# Mutating a minibinder against a bS18 acetyltransferase

The target was [ribosomal protein bS18]-alanine N-acetyltransferase from Alphaproteobacteria, or possibly one domain of it.

Target sequence: MSEIKIRDAAFARTYADIHSACFSHGWNESTMRQMLLMPGAVGLIAYNRDEPVGIVMYAYSPEQADIVTFGVLPPYRGKHVSDELIEESFRFLAEKGIKEVFLEVAVDNEHAIALYQRHGFKEVGRRPDYYVRGDVKTDAFVMRIEL

Starting minibinder sequence: VSPFEFASSPEAPPVELRPPNRRGYFSFHDLMSAMQSLGIDERSEFAEEFREALAHRRENQERILALLREARRR

Predicted complex (target, then binder):
């Protein structure tokens, strides 16, 4: 069981380290700090015995939030860390009066789509050629949940 | 396939943003990637103005594009 904490721009390095370990072209500390300084930004970090192992970041307005990024370190996948991050973030967002959450996800990311679906997200749109990896282009689903 | 990856980009994204979705705005992923590619100094007046525009990105599409173009010129 992980411990989920809200962490601000003082933790930008931690967000960047996890992001870079999760994604092939990670965002650096400066980019993370900029995001976390934005009005209506919030980030959460999952810890396993004081070790940071997962992140989620949101940008929100009075009624809507978008997931900006979400990742769990490879050794800690399949251990419900992502479910705990989503659950805790929804408690925070609901307390802020947020009524819906949006995200984009690669159409071929079957495991992430299944995670979002079991938490109540539904597909509401599709962005063509949204993700680029070398010569390969991949569409994104836009998914939404009403809190 | 990583079950917890939301975006995957093996190359640095271009400074030019992808076309907006049919609702007419850019994703936070595209905007954050563009900011990183342009090397915007987080402590600058420019970065502050950029963050304010991003807080209302749906209404500020033209302003965000203008800021990105200015950052390229610097």
């Amino acid at each position: 069981m992980s411990e989920i904490k809200i962490r601000d721009a003082a933790f930008a390095r931690t967000y960047a380290d996890i992001h870079s370990a999760c994604f092939s072209h990670g965002w650096n500390e400066s980019t993370m700090r900029q995001m976390l300084l934005m009005p209506g930004a919030v980030g959460l970090i999952a810890y396993n015995r004081d070790e940071p192992v997962g992140i989620v970041m949101y940008a929100y307005s009075p009624e809507q939030a978008d997931i900006v990024t979400f990742g769990v370190l490879p050794p800690y996948r399949g251990k419900h860390v992502s479910d705990e991050l989503i659950e805790e973030s929804f408690r925070f967002l609901a307390e802020k009066g947020i009524k819906e959450v949006f995200l984009e996800v690669a159409v071929d990311n079957e495991h992430a789509i299944a995670l979002y679906q079991r938490h109540g997200f539904k597909e509401v749109g599709r962005r063509p050629d949204y993700y680029v990896r070398g010569d390969v282009k991949t569409d994104a689903f836009v998914m939404r949940i009403e809190l | 396939v990583s079950p917890f990856e939301f975006a995957s980009s093996p190359e640095a994204p271009p400074v030019e943003l992808r076309p907006p979705n049919r609702r007419g705005y850019f994703s936070f992923h595209d905007l954050m990637s563009a900011m990183q590619s342009l090397g915007i100094d987080e402590r600058s007046e420019f970065a502050e103005e950029f963050r304010e525009a991003l807080a209302h990105r749906r209404e500020n599409q033209e302003r965000i594009l203008a800021l990105l173009r200015e950052a390229r010129r610097r």

All structures and binding effects here are model predictions, and experiments might show something different.

1. The binder mutations Pro13Leu, Ile40Pro and Ala55Tyr together impaired predicted binding relative to the starting design, which remained the baseline. Pro13, in a loop, had made no lasting contact. The backbone of Ile40, also in a loop, had hydrogen-bonded to the target's Gln34, and Ala55 in helix 2 had rested against the target's Pro39. Proline restricts the backbone and lacks an amide hydrogen, while tyrosine needs far more room than alanine. Either might have disturbed the fit, but the mutant could not be placed reliably on the target.

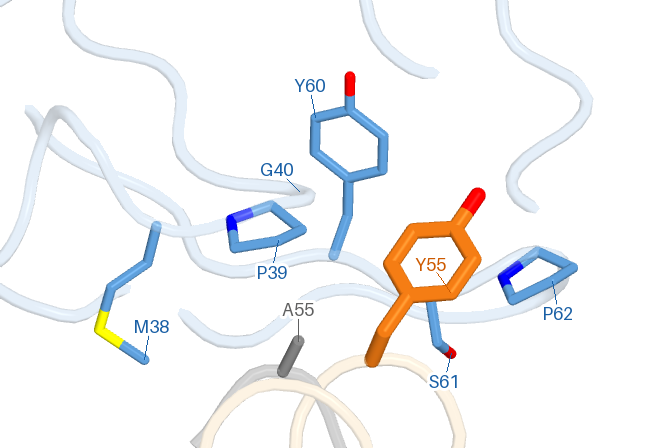
Ala55Tyr near the target's Met38, Pro39 and Tyr60, with the old side chain gray, the new one orange and target residues blue. These views use one predicted model apiece and draw its polar contacts as dashes; the text counts only contacts that most of the models share.

2. In the Phe28Met/Ser33Asn mutant, the binder's predicted hold on the target was stronger. Both positions lie in helix 1. Phe28 had packed against the target's Met38, Ala59, Val68 and charged Asp66. Methionine kept the nonpolar partners and exchanged Asp66 for the target's Met35, suggesting that a flexible chain suited this hydrophobic patch better than a rigid ring. Asn33 retained serine's hydrogen bond to the target's Trp27 and also packed against it. The pose shifted, and the binder's Pro3 and Phe4 lost some packing. Neither mutation could be credited alone, and both entered the baseline.

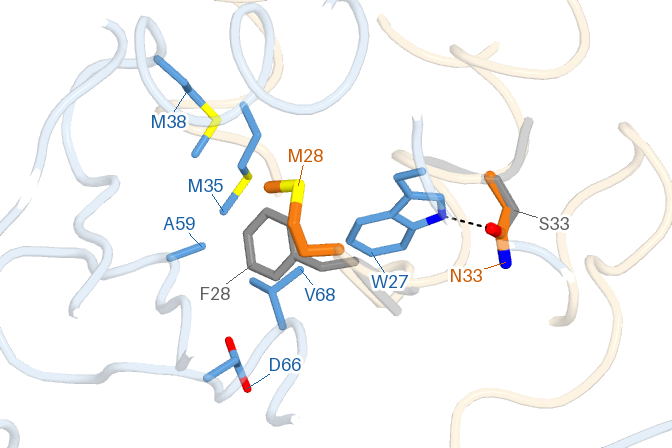
Phe28Met and Ser33Asn with the target's Trp27, Met35, Met38, Ala59, Asp66 and Val68.

3. Compared with the new baseline, the Arg23His/Arg58Leu mutant ranked lower for predicted binding. From its loop, Arg23 had formed salt bridges with the target's Asp66 and Glu104 and lain against its Phe102. The shorter, mostly neutral histidine only grazed the target's Gln64. In helix 3, leucine could not replace the hydrogen bond from Arg58 to Gln64, and the pose shifted. This acidic, polar part of the target probably favored long, positively charged side chains. Both arginines were kept.

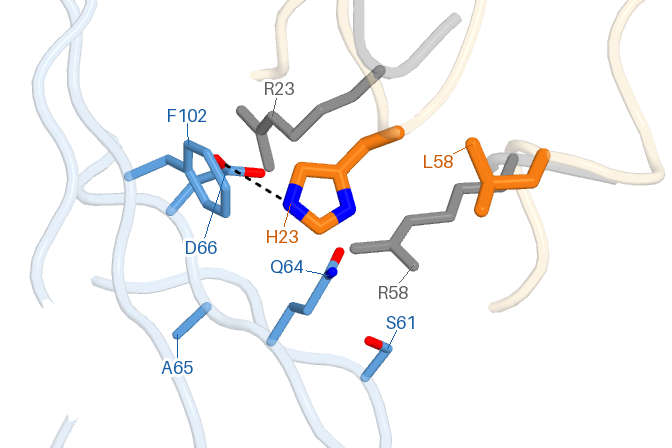
Arg23His and Arg58Leu near the target's Gln64, Asp66 and Phe102, with the old binder laid onto the new pose.

4. Ala12Leu, Glu42Thr and Arg51Ile in combination greatly impaired predicted binding. Ala12, in a loop, had only brushed the target's His25, but the other residues had gripped a target helix. The loop residue Glu42 had hydrogen-bonded to Ser30 and formed a salt bridge with Arg33 there. Arg51, in helix 2, had hydrogen-bonded to the target's Gln34 and packed along its Leu37 and Met38. Short, uncharged replacements plausibly lacked the reach and chemistry for these roles, although the model found no dependable pose to confirm this. The baseline stood.

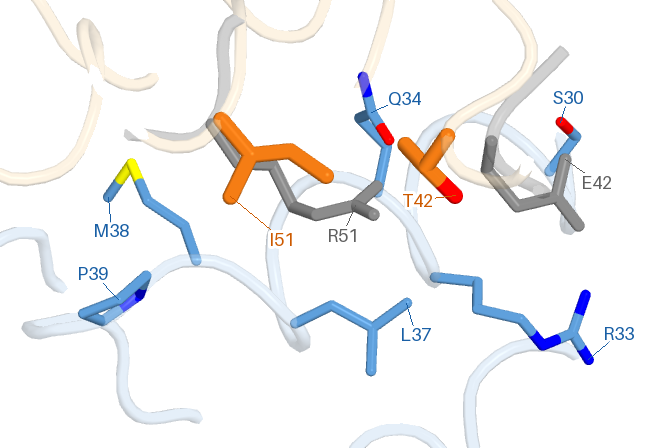
Glu42Thr and Arg51Ile near the target's Ser30, Arg33, Gln34 and Leu37, with the mutant laid onto the earlier design's pose.

5. With Glu42Trp, Arg51Ser and Leu54Trp, the modelled hold on the target was weaker. Trp42 packed against the target's Gln34 and Met38 and made a backbone hydrogen bond to Gln34, but the salt bridge to its Arg33 was gone. Ser51 merely skimmed the target's Pro39, while Trp54 in helix 2 lay against Met38 as leucine had. In the shifted pose, the binder's Phe50 reached that methionine and its Met28 lost it. Added aromatic bulk apparently did not make up for the lost polar contacts, and the mutant was discarded.

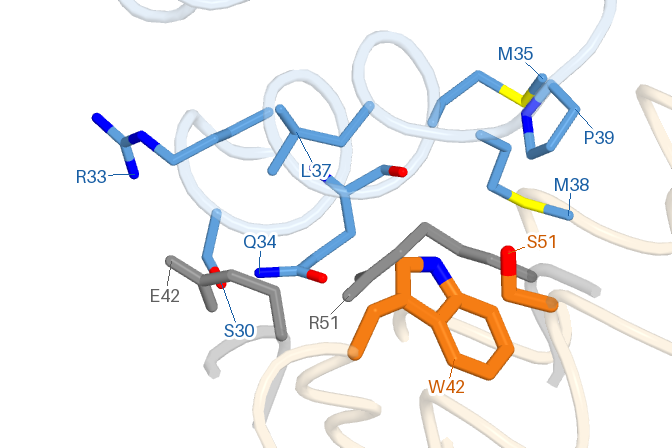
Glu42Trp and Arg51Ser beside the target's Ser30, Arg33, Gln34, Met38 and Pro39.

6. The Met32Leu/Arg57Lys mutant ranked about level with the baseline for predicted binding. In helix 1, leucine packed against the target's Trp27, Thr31 and Met35, just as methionine had. In helix 3, lysine preserved the charge of Arg57 but not its salt bridge to the target's Asp66. Elsewhere, the binder's Ser27 lost a hydrogen bond to the target's Tyr130, and its Glu11 gained one to the target's Ser24. The changes may have been minor or may have offset one another. Neither mutation was adopted.

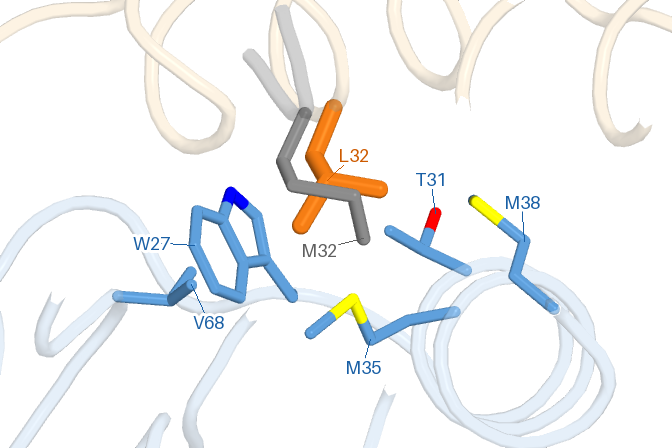
Met32Leu among the target's Trp27, Thr31, Met35, Met38 and Val68.

7. Ala7Leu left predicted binding essentially unchanged. In the binder's N-terminal loop, alanine had lightly touched the target's Phe70, Glu104, Val105 and Tyr116. The larger leucine packed against Phe70 and Tyr116, a reasonable pairing of nonpolar surfaces, while the binder's Arg58 lost its hydrogen bond to the target's Gln64. The extra packing brought no net benefit, and alanine stayed.

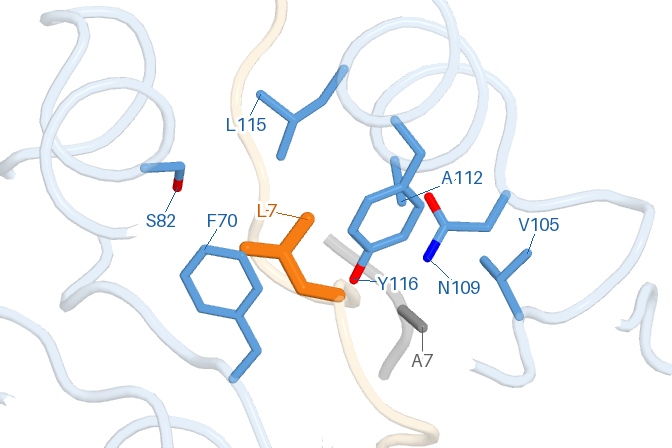
Ala7Leu near the target's Phe70, Val105 and Tyr116.

8. In the Ser8Thr mutant, the computed hold on the target was about the same. Ser8, in the same loop, had only glanced off the target's Phe23 and Tyr131, and threonine made no persistent contact. Adding a methyl group to so loosely engaged a residue seemed to matter little. The baseline did not change.

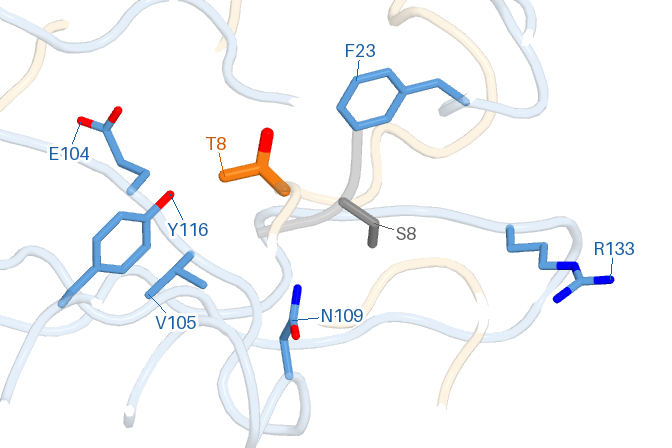
Ser8Thr near the target's Phe23, Glu104 and Tyr116.

9. Against the baseline, the Ser2Pro/Arg18Ile/Met28Val mutant ranked lower for predicted binding. Ser2, near the N-terminus, had had no regular partner, and proline only brushed the target's His111. The loop residue Arg18 had packed on the target's Tyr130 and hydrogen-bonded to its backbone, whereas isoleucine did neither. Val28 still met the target's Ala59 and Val68 but no longer its Met35 or Met38. The loss of reach at binder positions 18 and 28 probably outweighed new contacts from its Phe4 and Ser9. The mutant was set aside.

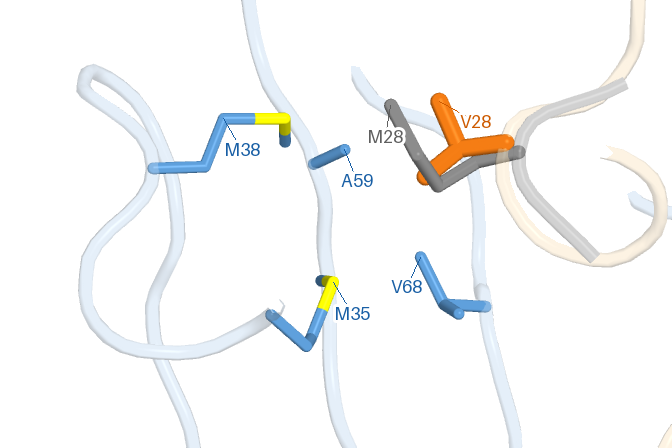
Met28Val with the target's Met35, Met38, Ala59 and Val68.

10. Gly24Thr had no clear effect on predicted binding. Neither residue made lasting contact with the target from this loop position, but threonine restricts a backbone more than glycine does, and contacts changed elsewhere. The binder's Arg18 let go of the target's Tyr130, and its Arg23 lost the salt bridge to the target's Asp66. Meanwhile, its Asp41 and Ala47 engaged the target's Ser30 and Gln34, respectively. These changes may have balanced, and glycine was retained.

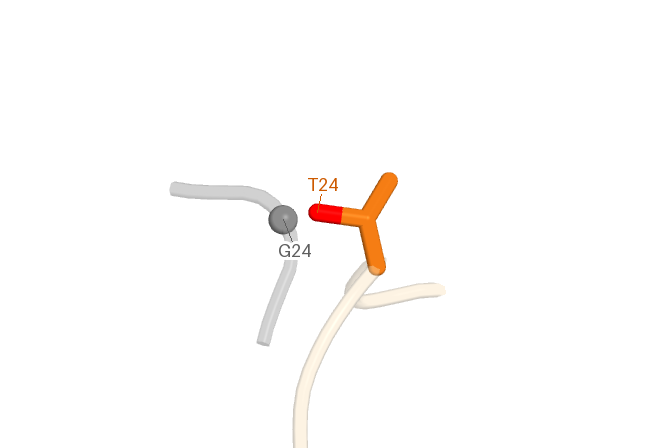
Gly24Thr with the old binder laid onto the new pose and no target residue close enough to be drawn.

11. In the Phe4His mutant, the predicted hold on the target was little changed. Phe4, in the N-terminal loop, had packed against the target's Arg77. The more polar histidine made only faint contacts, including with the target's Ser82, His111 and Leu115, while the binder's Pro13 settled against the target's His25. Phenylalanine did not appear essential here, but it remained in the baseline.

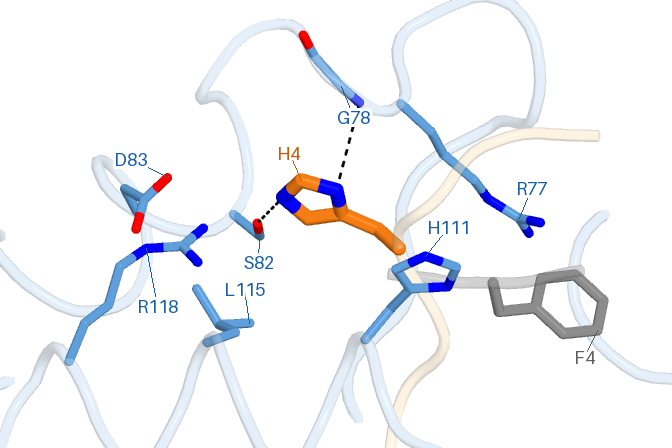
Phe4His near the target's Arg77, Ser82, His111 and Leu115.

12. Measured against the baseline, the Leu54His mutant ranked higher for predicted binding. Histidine packed against the target's Met38, as both leucine and tryptophan had, so the local contact did not explain the gain. Elsewhere, the binder's Phe4, Tyr25 and Met35 gained packing against the target's His111, Asp66 and Met38, respectively. Losses included packing by the binder's Met28 on Met38 and the hydrogen bond from its Glu42 to the target's Ser30. A compact, polar ring may have let the interface settle more favorably. His54 was carried forward.

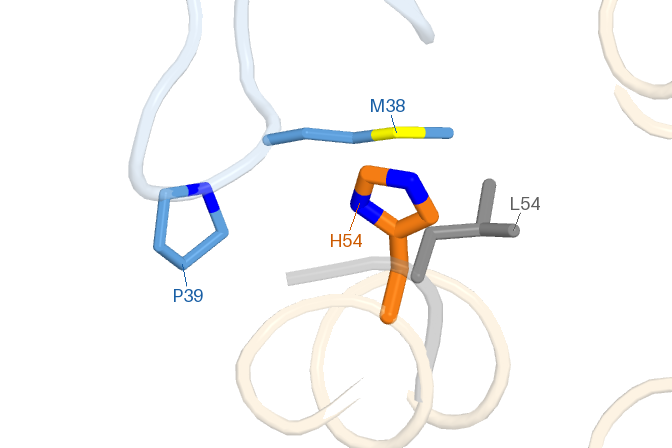
Leu54His beside the target's Met38 and Pro39.

13. Met32Leu, introduced alone into this baseline, greatly impaired predicted binding. Methionine had lain against the target's Trp27 and Met35, and the mutant yielded no trustworthy pose. Leucine had been tolerated in mutant 6, alongside Lys57 and before His54 was present, so it was not inherently unsuitable. The rearranged interface may have depended more on methionine's unbranched, flexible chain. Met32 was kept.

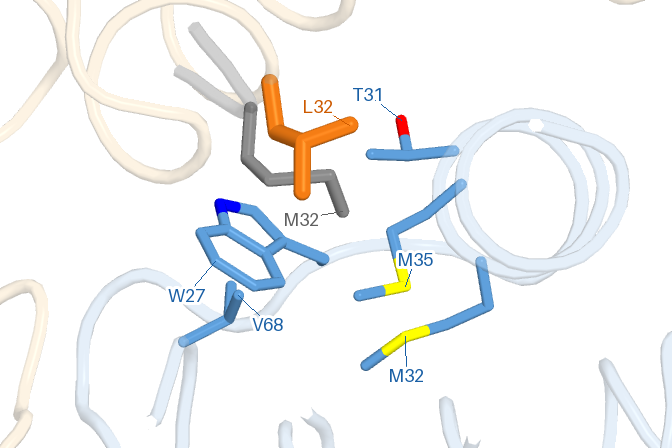
Met32Leu near the target's Trp27, Thr31, Met35 and Val68.

14. In the Ala7Leu/Ser8Thr/Ala55Gln mutant, the predicted hold on the target was much weaker. Ala7 and Ser8 had made only light contacts, including with the target's Phe70 and Tyr116, and Ala55 had sat against its Pro39. Every replacement was larger, making crowding a possibility, but no reliable pose emerged. As in mutant 1, enlarging Ala55 accompanied a decline without being isolated as the cause. The baseline stood.

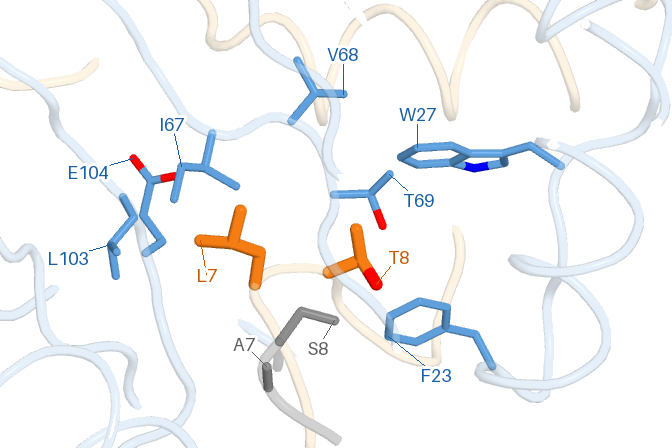
Ser8Thr and Ala7Leu near the target's Phe23, Val68, Thr69 and Glu104, with the mutant laid onto the earlier design's pose.

15. Relative to the baseline, the Ser8Thr/Ser9Gly/Tyr25Thr mutant ranked higher for predicted binding. Thr8 and Gly9 touched the target only lightly, as the serines had, both near its Tyr131. The loop residue Tyr25 had packed against and hydrogen-bonded to the target's Asp66, whereas threonine had no stable partner. The new contacts arose elsewhere: the binder's Arg23 hydrogen-bonded to the target's Gln64, and its Met32 reached the target's Val68. Removing a bulky ring or loosening the N-terminal loop may have helped these residues seat, though no single mutation could be credited. All were carried forward.

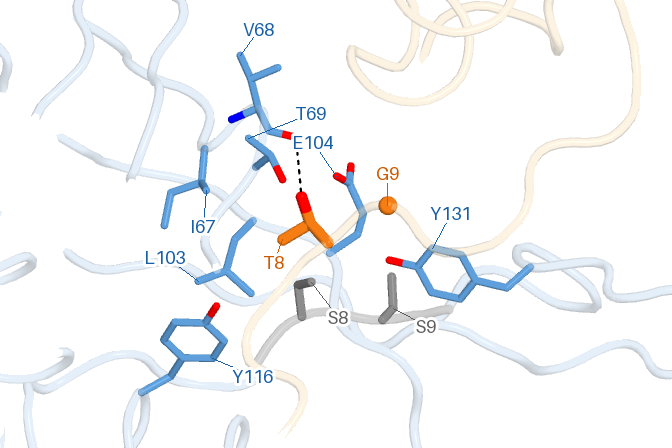
Ser8Thr and Ser9Gly near the target's Thr69, Glu104, Tyr116 and Tyr131, with the old binder laid onto the new pose.

16. Ala7Leu on this baseline greatly impaired predicted binding. Alanine had just touched the target's Thr69 and Phe70, and leucine instead packed against its Phe23. The binder's His29 gained packing on the target's Trp27, but its Arg23 lost the hydrogen bond to the target's Gln64. These changes hardly accounted for so large a decline. Since leucine had been neutral in mutant 7, the room available to it probably depended on how the loop sat. Alanine was retained.

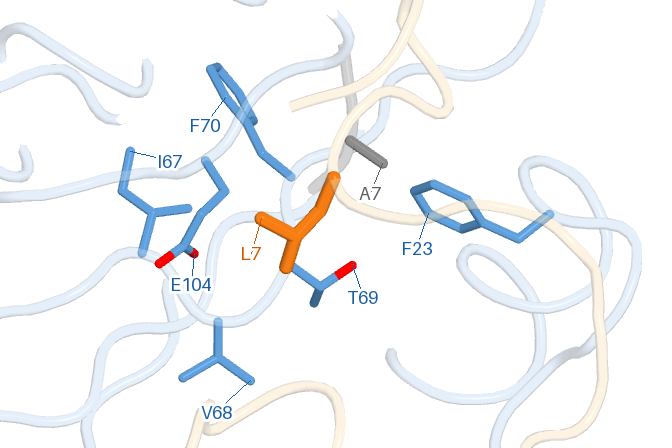
Ala7Leu near the target's Phe23, Thr69 and Phe70.

The best design was mutant 15, which carried Ser8Thr, Ser9Gly, Tyr25Thr, Phe28Met, Ser33Asn and Leu54His. Its interface was modelled with confidence, and it ranked far above the starting design for predicted binding.

Final minibinder sequence: VSPFEFATGPEAPPVELRPPNRRGTFSMHDLMNAMQSLGIDERSEFAEEFREAHAHRRENQERILALLREARRR

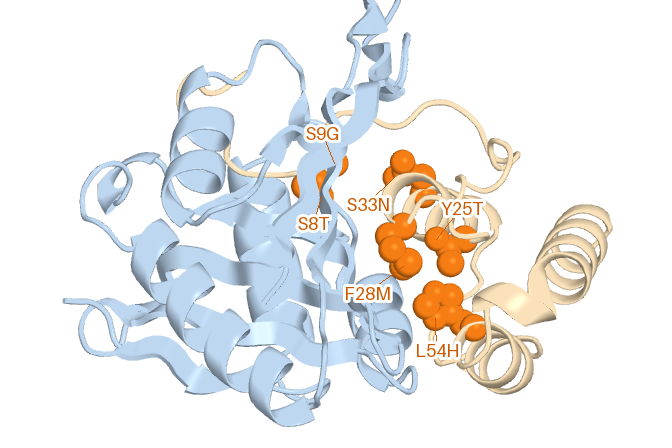
The final complex, with the target pale blue, the binder pale orange and side chains that differ from the start shown as orange spheres.

Against this target, the predictions favored flexible hydrophobic side chains at the center of the interface. The binder's Met28 and Met32 together covered the target's Trp27, Met35, Ala59 and Val68, with the binder's Asn33 hydrogen-bonding to Trp27. Histidine was preferred to leucine at binder position 54, beside the target's Met38. The binder's Phe6 and Gln36 were never varied, but in the final model Phe6 packed against the target's Phe70, Ala112 and Leu115, and Gln36 hydrogen-bonded around its Asn28 and Thr31.

Around this center, the predictions favored long, charged side chains, although these were only tested in combinations. The binder's Glu42 paired with the target's Arg33, Arg51 with its Gln34, and Arg18 with its Tyr130. The binder's Arg23, Arg57 and Arg58 served the target's Gln64 and Asp66, with Arg57 apparently the most dispensable.

The predictions argued against replacing these charged residues with neutral ones, shortening the binder's Met28 and, less certainly, enlarging its Ala55. They favored small residues at binder positions 7 to 9 and 25. Leucine at position 7 or 32 was best avoided: each was tolerated on an earlier baseline but greatly weakened predicted binding on a later one.